The target is lysozyme from Rhizophagus.

Target sequence: MSLFKENFYDDPVGITTIGYGHNCKANKDSDKIKAPISIKEAEELLRKDLVKFEDYVNKQVPELNSNQFSAVVSFAYNLGCDKLRTSILLKKLKAGDTQGASEEFGRWVHAKRKRLPGLVRRREDERQLFLKK

Starting nanobody, numbered sequentially along the chain: QVQLVETGGGLVQAGGSLRLSCAASGNTSSYLGMGWFRQAPGKQRELVAAIYLFGILNYADSVKGRFTISRDNTKGSVYLQMNSLKPEDTAVYYCAALRVGPDGELTEYWGRGTQVTVSS

In silico complex, binder last:
């Protein structure tokens, strides 16, 4: 009885997930994880996810403030570092165009070629956090 | 110690709606996951909906399309919008939250629960 999930499941937008919300699509690791997993394995996945995405964003844009950093990490975690790397959002961040970057969050609202209300909400939450002083 | 307080339960007619809220007390502002569980008389407690870090969601099959979990990250609050309620949704609803505890261990905290009763 727990927020922990020992077996794979799909979230509402079709992302294969396990543990404490580990996104197997973003990490490209569903083939590397043998379910059922233990609570300890889920904790390790969660801690690695946080470190991995934080390190990537920090290497790409080290000058972000705390709110901007958290928003971009959330974006990268949901979509994968590959998607962030090729995004116009990241290009604008590297160019110092903070306002323009904030407007790019709203483009990323599709899964399986469908616009999903859950992604719309998530992108707007990320944009608001990004803009919060 | 983290305490979670559920509000918004009550009696509602079948087909109606309720919105549950869960607020953390004390010095906590961020959680790695939050969710709602329910327990009907004589049944085991079951997951209803969860929202994890970065917005990954899980819903029980029985509530998909009717219930929506959402979260206010700045307040550390989680909400459950329950639409098209059925008598089978009658249960005590519990809030749960996941965070790193004072000892550095990943710990789940639980609320006291709020009763939801759906009359036919």
């Amino acid at each position: 009885m727990s927020l922990f999930k020992e077996n794979f499941y799909d979230d509402p937008v079709g992302i294969t997930t396990i543990g404490y919300g580990h996104n197997c699509k973003a990490n490209k690791d569903s083939d590397k994880i043998k379910a059922p997993i233990s609570i300890k394995e889920a904790e390790e996945l969660l801690r690695k996810d946080l470190v991995k995405f934080e390190d990537y964003v920090n290497k790409q844009v080290p000058e972000l403030n705390s709110n901007q950093f958290s928003a971009v990490v959330s974006f990268a975690y949901n979509l994968g570092c590959d998607k962030l790397r090729t995004s116009i959002l990241l290009k604008k961040l590297k160019a110092g165009d903070t306002q323009g970057a904030s407007e790019e969050f709203g483009r990323w609202v599709h899964a399986k070629r469908k616009r999903l209300p859950g992604l719309v909400r998530r992108r707007e939450d990320e944009r608001q956090l990004f803009l919060k002083k | 110690q983290v305490q979670l307080v559920e509000t918004g339960g009550g009696l509602v007619q079948a087909g109606g709606s309720l919105r549950l809220s869960c607020a953390a007390s004390g010095n906590t502002s961020s959680y790695l996951g939050m969710g709602w569980f329910r327990q009907a008389p004589g049944k085991q407690r079951e997951l209803v909906a969860a929202i994890y870090l970065f917005g990954i969601l899980n819903y029980a099959d029985s509530v998909k399309g009717r219930f929506t979990i959402s979260r206010d990250n700045t307040k550390g609050s989680v909400y459950l919008q329950m639409n098209s309620l059925k008598p089978e949704d009658t249960a005590v609803y519990y809030c749960a939250a996941l965070r790193v505890g004072p000892d550095g261990e990943l710990t789940e905290y639980w609320g006291r629960g709020t009763q939801v009763t759906v009359s036919s």

Every structure and every verdict on binding here comes from computation, not from experiment.

What happens when the binder takes L53->V + L106->F? Its L53, in CDR2, rests on target L50, while its L106, in CDR3, lies against target Y20, E43 and L46. The variant ranks better and becomes the parent, the design that further swaps build on and are compared with. The pose shifts: F106 covers target E43, L46 and R47, V53 makes only glancing contact, and binder F54 moves toward target D49 and F53. The broad ring may suit this helical surface, though either swap could be responsible.

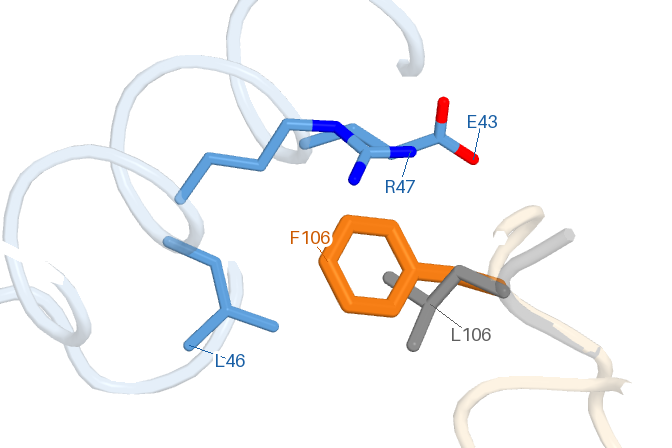
L106->F beside target E43, L46 and R47, with the old side chain in gray, the new one in orange and the target's residues in blue. Here and below, any dashes link polar atoms that lie close in one sampled model; only those that persist from model to model count as bonds in the text.

How does CDR1 respond to S29->F + S30->R? Binder S29 grazes target R122, and S30 sits against target Y77, hydrogen bonding to the backbone there and at N78. The pair ranks far worse, with no reliable pose. A long arginine may be unable to replace a serine tucked so close to the target backbone.

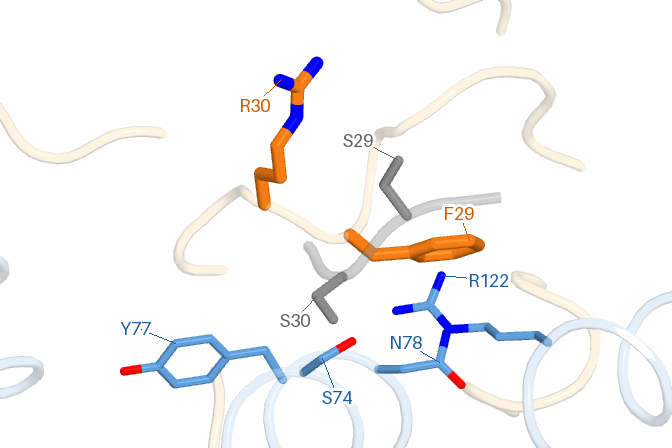
S29->F + S30->R near target S74, Y77, N78 and R122.

What about S29->F + Y31->I + G33->A + L57->F? Binder S29, Y31 and G33 only brush target R122, Y77 and L3, respectively, and L57 in CDR2 leans on target P12. This set is predicted to boost binding, and all of it passes into the new parent. In a shifted pose, F29 reaches target D125 and L129, I31 has no steady partner, and A33 and F57 keep their predecessors' contacts. Binder V53 now meets target Y77 and forms a backbone hydrogen bond with R122. No single swap can claim the gain, but F29 is tolerated here, which casts suspicion on R30 in the previous round.

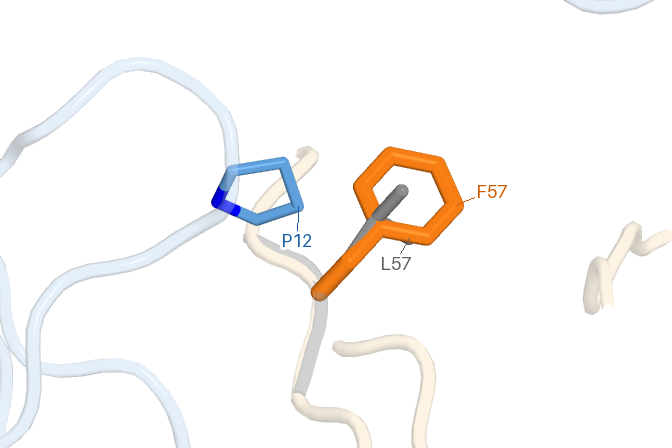
L57->F next to target P12.

Where does A96->S + E108->I lead? In CDR3, binder A96 touches target L3, while E108 lies along target S2 and L3 and hydrogen bonds to S2, Y20 and the L3 backbone. The result ranks far worse and cannot be placed with confidence. Isoleucine cannot make those side-chain bonds, and serine puts a polar group beside a leucine, so both may contribute.

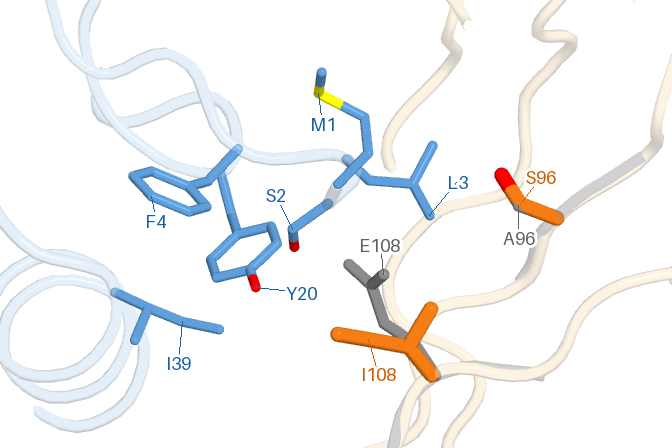
A96->S + E108->I around target S2, L3 and Y20.

How does CDR2 fare with V53->L + N58->V? Binder V53 holds target Y77 and R122, and N58 rests against target K5 and Y9. Predicted binding is greatly diminished. Both new residues keep the packing partners, but the backbone bond to target R122 disappears, as does the bond from binder E108 to target Y20. The longer leucine may fit this pose less well, although V58 could share the blame.

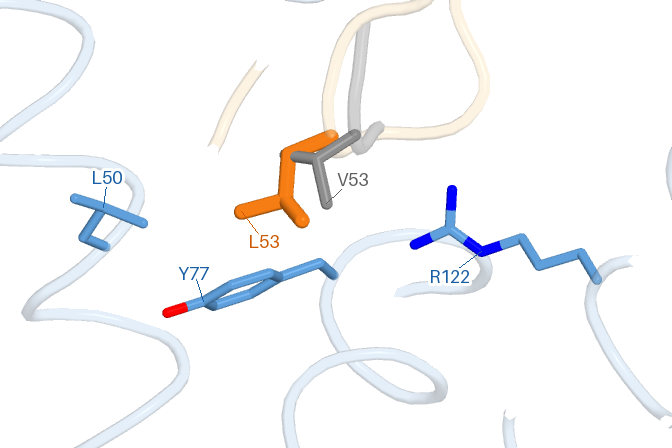
V53->L among target L50, Y77 and R122.

What follows from Y52->L + A96->I? Binder Y52, in CDR2, lies on target Y20 and G21 and hydrogen bonds to the backbone of L3, the residue that binder A96 touches. This round ranks far worse. L52 and I96 both contact target L3, but the tyrosine's interactions are gone, and binder V53 lets go of target Y77 and R122. Extra hydrophobic bulk around L3 seems a poor substitute for a ring with a hydrogen-bonding tip.

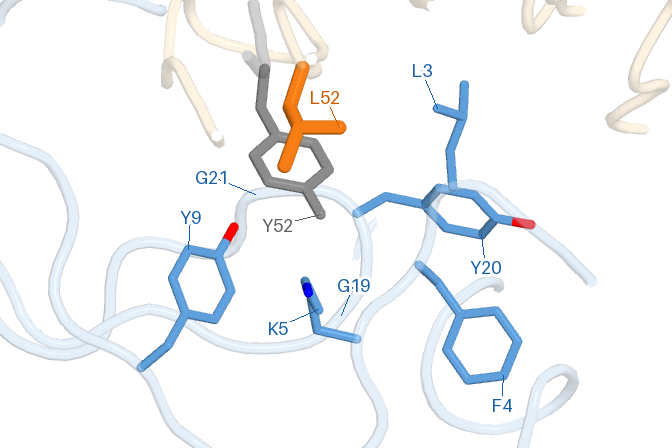
Y52->L near target L3, Y20 and G21.

What does Y52->V + F54->H + G55->R + F57->M do to CDR2? Binder Y52 bridges target L3, Y20 and G21, and F54 nestles among target L46, D49, L50, F53 and Y77. Binder G55 skims target N78 and R122, and F57 sits on target P12. The combination is predicted to diminish binding sharply. The pose moves, and R55 gains a salt bridge to target D11 and a bond to the G21 backbone, but V52, H54 and M57 hardly reach the target. The new polar links apparently cannot repay the lost aromatic packing.

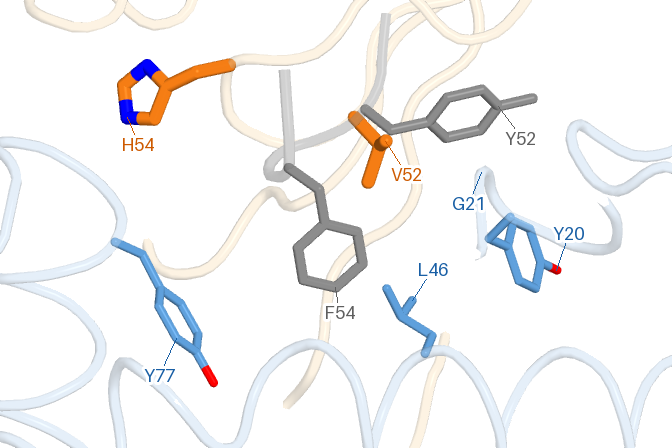
Y52->V + F54->H with target Y20, G21, L46 and Y77.

What is the effect of A33->K + N58->I? Binder A33 is just within reach of target L3, and N58 lies against target K5 and Y9. The variant ranks far worse, and no dependable pose emerges. Lysine may be too long and charged for a spot near L3, but this is also another setback involving a branched hydrophobic residue at binder position 58.

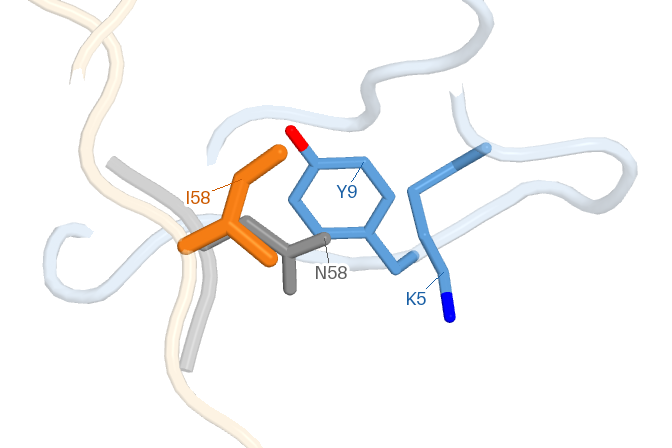
N58->I beside target K5 and Y9.

And L32->W + Y52->V? Binder L32, in CDR1, meets target L46 and L50, while Y52 spans target L3, Y20 and G21. Modelled binding is much diminished, and the placement is uncertain. Tryptophan may crowd the target's leucines, and valine again removes the tyrosine's ring and hydroxyl.

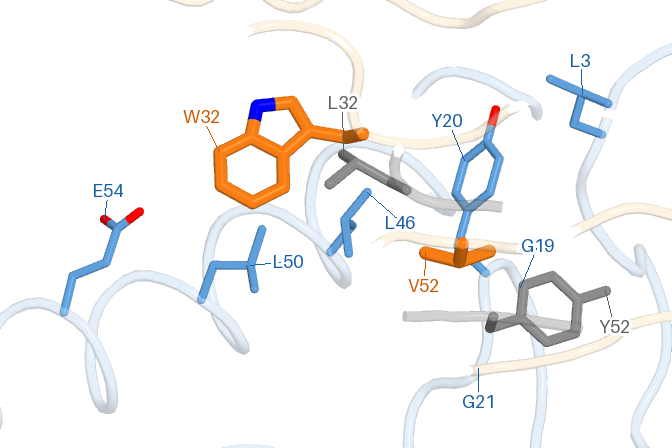
L32->W + Y52->V amid target L3, Y20, G21, L46 and L50.

How does CDR3 handle A97->V + F106->M? Binder A97 grazes target L3, and F106 covers target E43, L46, R47 and L50. The variant ranks about level, so the parent stays. V97 remains peripheral, and M106 keeps all those contacts except L50. A long, flexible methionine can probably do much of the ring's job.

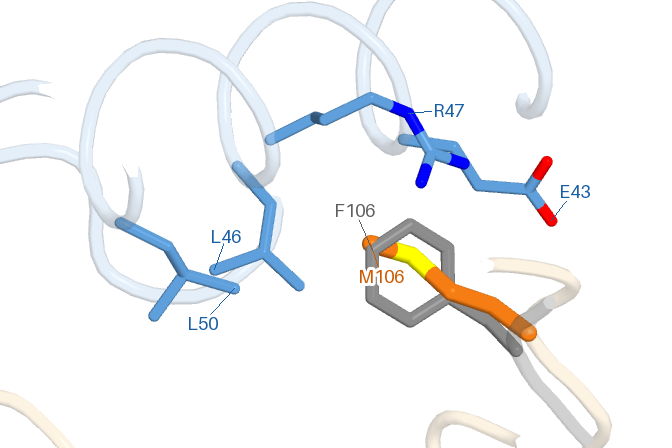
F106->M against target E43, L46, R47 and L50.

What comes of A33->S + F57->V? Binder A33 has faint contact with target L3, and F57 rests on target P12. The design ranks worse. Both new residues keep those partners, though binder L32 loses target L46. The contacts do not clearly explain the drop.

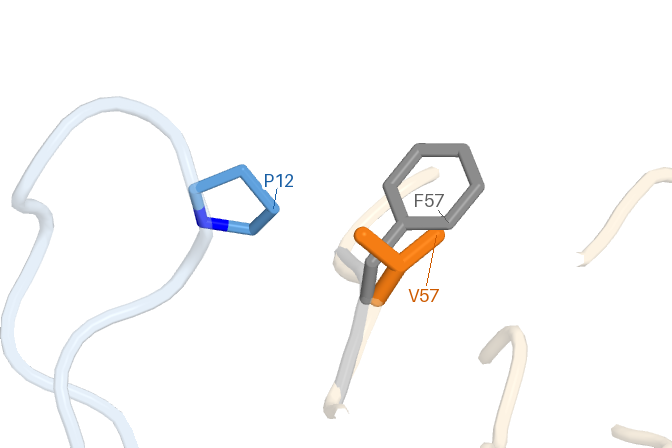
F57->V next to target P12.

What if the swaps are F54->Y + F106->L? The two binder phenylalanines share target L46 and L50, with F54 also reaching D49, F53 and Y77, and F106 reaching E43 and R47. A steep fall in binding is predicted. Y54 retains only target Y77, and L106 only E43 and L46. The added hydroxyl may not fit the largely hydrophobic pocket, while leucine covers less of the helix.

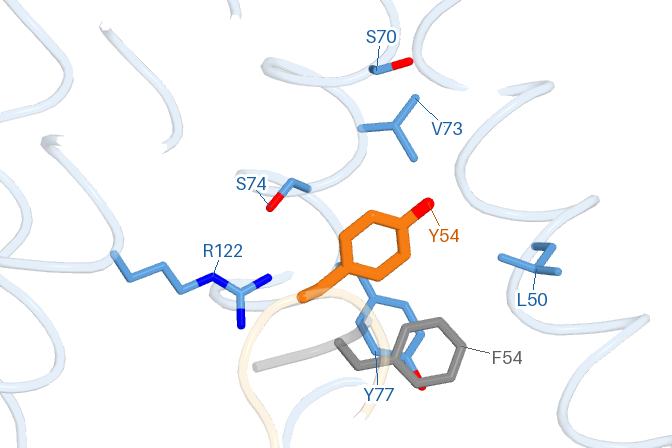
F54->Y near target L50, V73, S74 and Y77.

How does I56->Y + L98->A turn out? Binder I56, in CDR2, touches target D11, T17 and G21, and L98, in CDR3, presses on target Y20. It ranks far worse, without a trustworthy pose. Tyrosine may be too large beside the target's strands, and alanine probably leaves a gap at Y20.

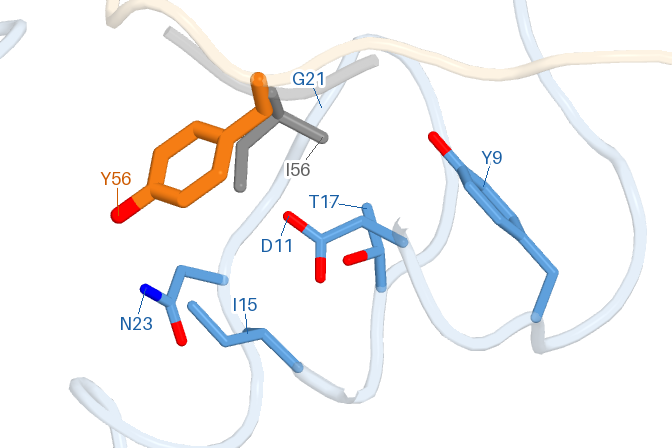
I56->Y by target D11, T17 and G21.

What about I56->N + D103->S? Binder I56 lies on target D11, T17 and G21, whereas D103 in CDR3 has no lasting partner. The pair ranks better and becomes the parent. N56 hydrogen bonds to the target G21 backbone, and binder F54 gains G21 and a backbone bond to N78 while giving up L50. A small amide plausibly suits the exposed backbone at G21. S103 has no steady contact either, but removing a charge could also matter.

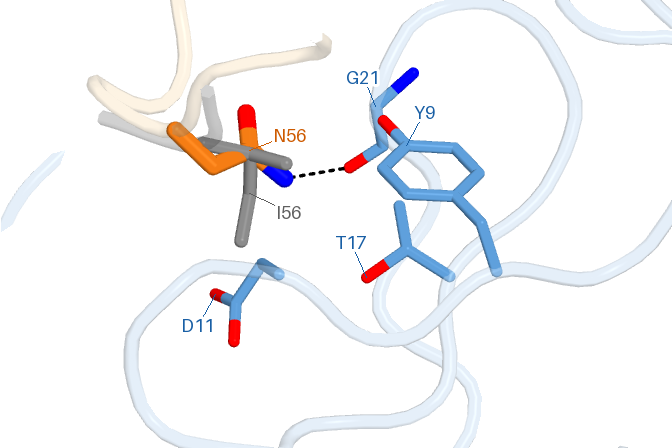
I56->N with target Y9, D11, T17 and G21.

What does F54->P + G55->D bring? Binder F54 now contacts target G21, L46, D49, F53, Y77 and N78, and G55 passes lightly by target N78 and R122. The swaps are predicted to diminish binding heavily. P54 merely brushes target F53, D55 finds no stable partner, and binder N56 trades its bond to target G21 for one to D11. Proline likely leaves the pocket empty, and both swaps may distort the loop.

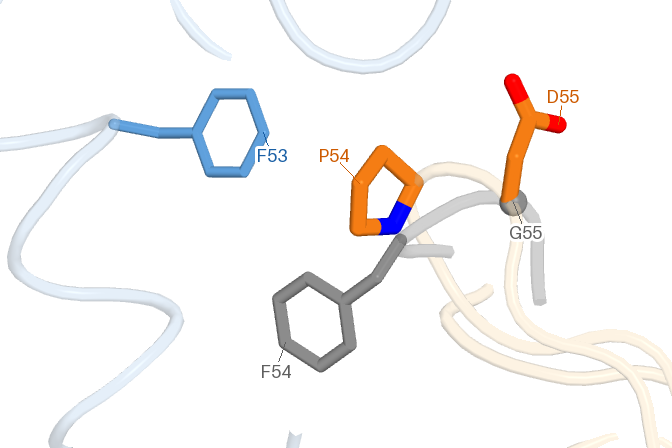
F54->P + G55->D near target F53.

How does F54->I + G55->T + G104->A + F106->V fare? Binder F54 fills its pocket, with G55 lightly touching target N78 and R122. Binder G104 makes a backbone bond with target R47, and F106 spans target E43, L46, R47 and L50. The variant ranks far worse and has no convincing pose. Smaller side chains probably underfill both sites, and replacing the glycines may strain the loops.

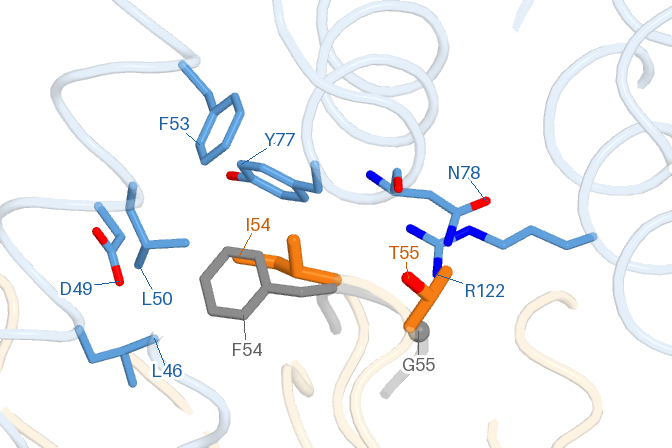
F54->I + G55->T around target L46, D49, F53, Y77 and N78.

The best design overall carries S29->F + Y31->I + G33->A + L53->V + I56->N + L57->F + D103->S + L106->F. It ranks far better than the start, and its interface is predicted with confidence.

Final sequence: QVQLVETGGGLVQAGGSLRLSCAASGNTFSILAMGWFRQAPGKQRELVAAIYVFGNFNYADSVKGRFTISRDNTKGSVYLQMNSLKPEDTAVYYCAALRVGPSGEFTEYWGRGTQVTVSS

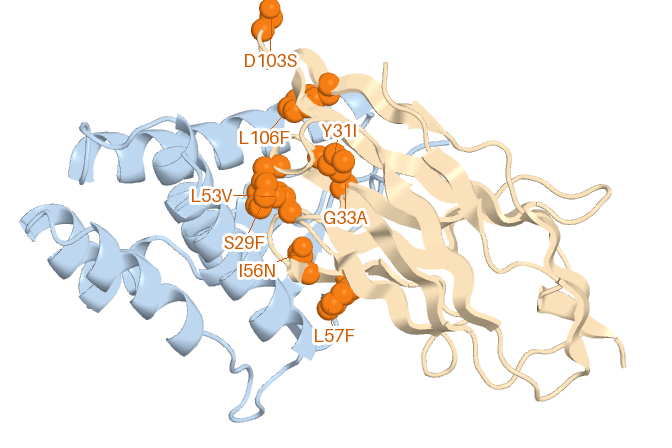
The whole final complex, with the target in pale blue, the binder in pale orange and side chains that differ from the start as orange spheres.

So what does this target want? The predictions favor hydrophobic cover for its L46, L50, F53 and Y77, supplied by the binder's L32, a compact V53, phenylalanine at 54, and phenylalanine or methionine at 106. Around target S2, L3 and Y20, they favor keeping the binder's hydrogen-bonding Y52 and E108 alongside A96, L98 and framework F37. A small polar N56 suits the target backbone at G21, while binder F29 and framework residues 72 to 74 engage the target helix bearing D125.

Since the swaps came in groups, the warnings are inferences too. The predictions argue against replacing binder Y52, F54 or G55, shortening 106 to leucine or valine, putting bulky residues at 30, 32, 33 or 56, and making 58 hydrophobic. They favor close packing supported by hydrogen bonds, even over a new salt bridge that comes at its expense.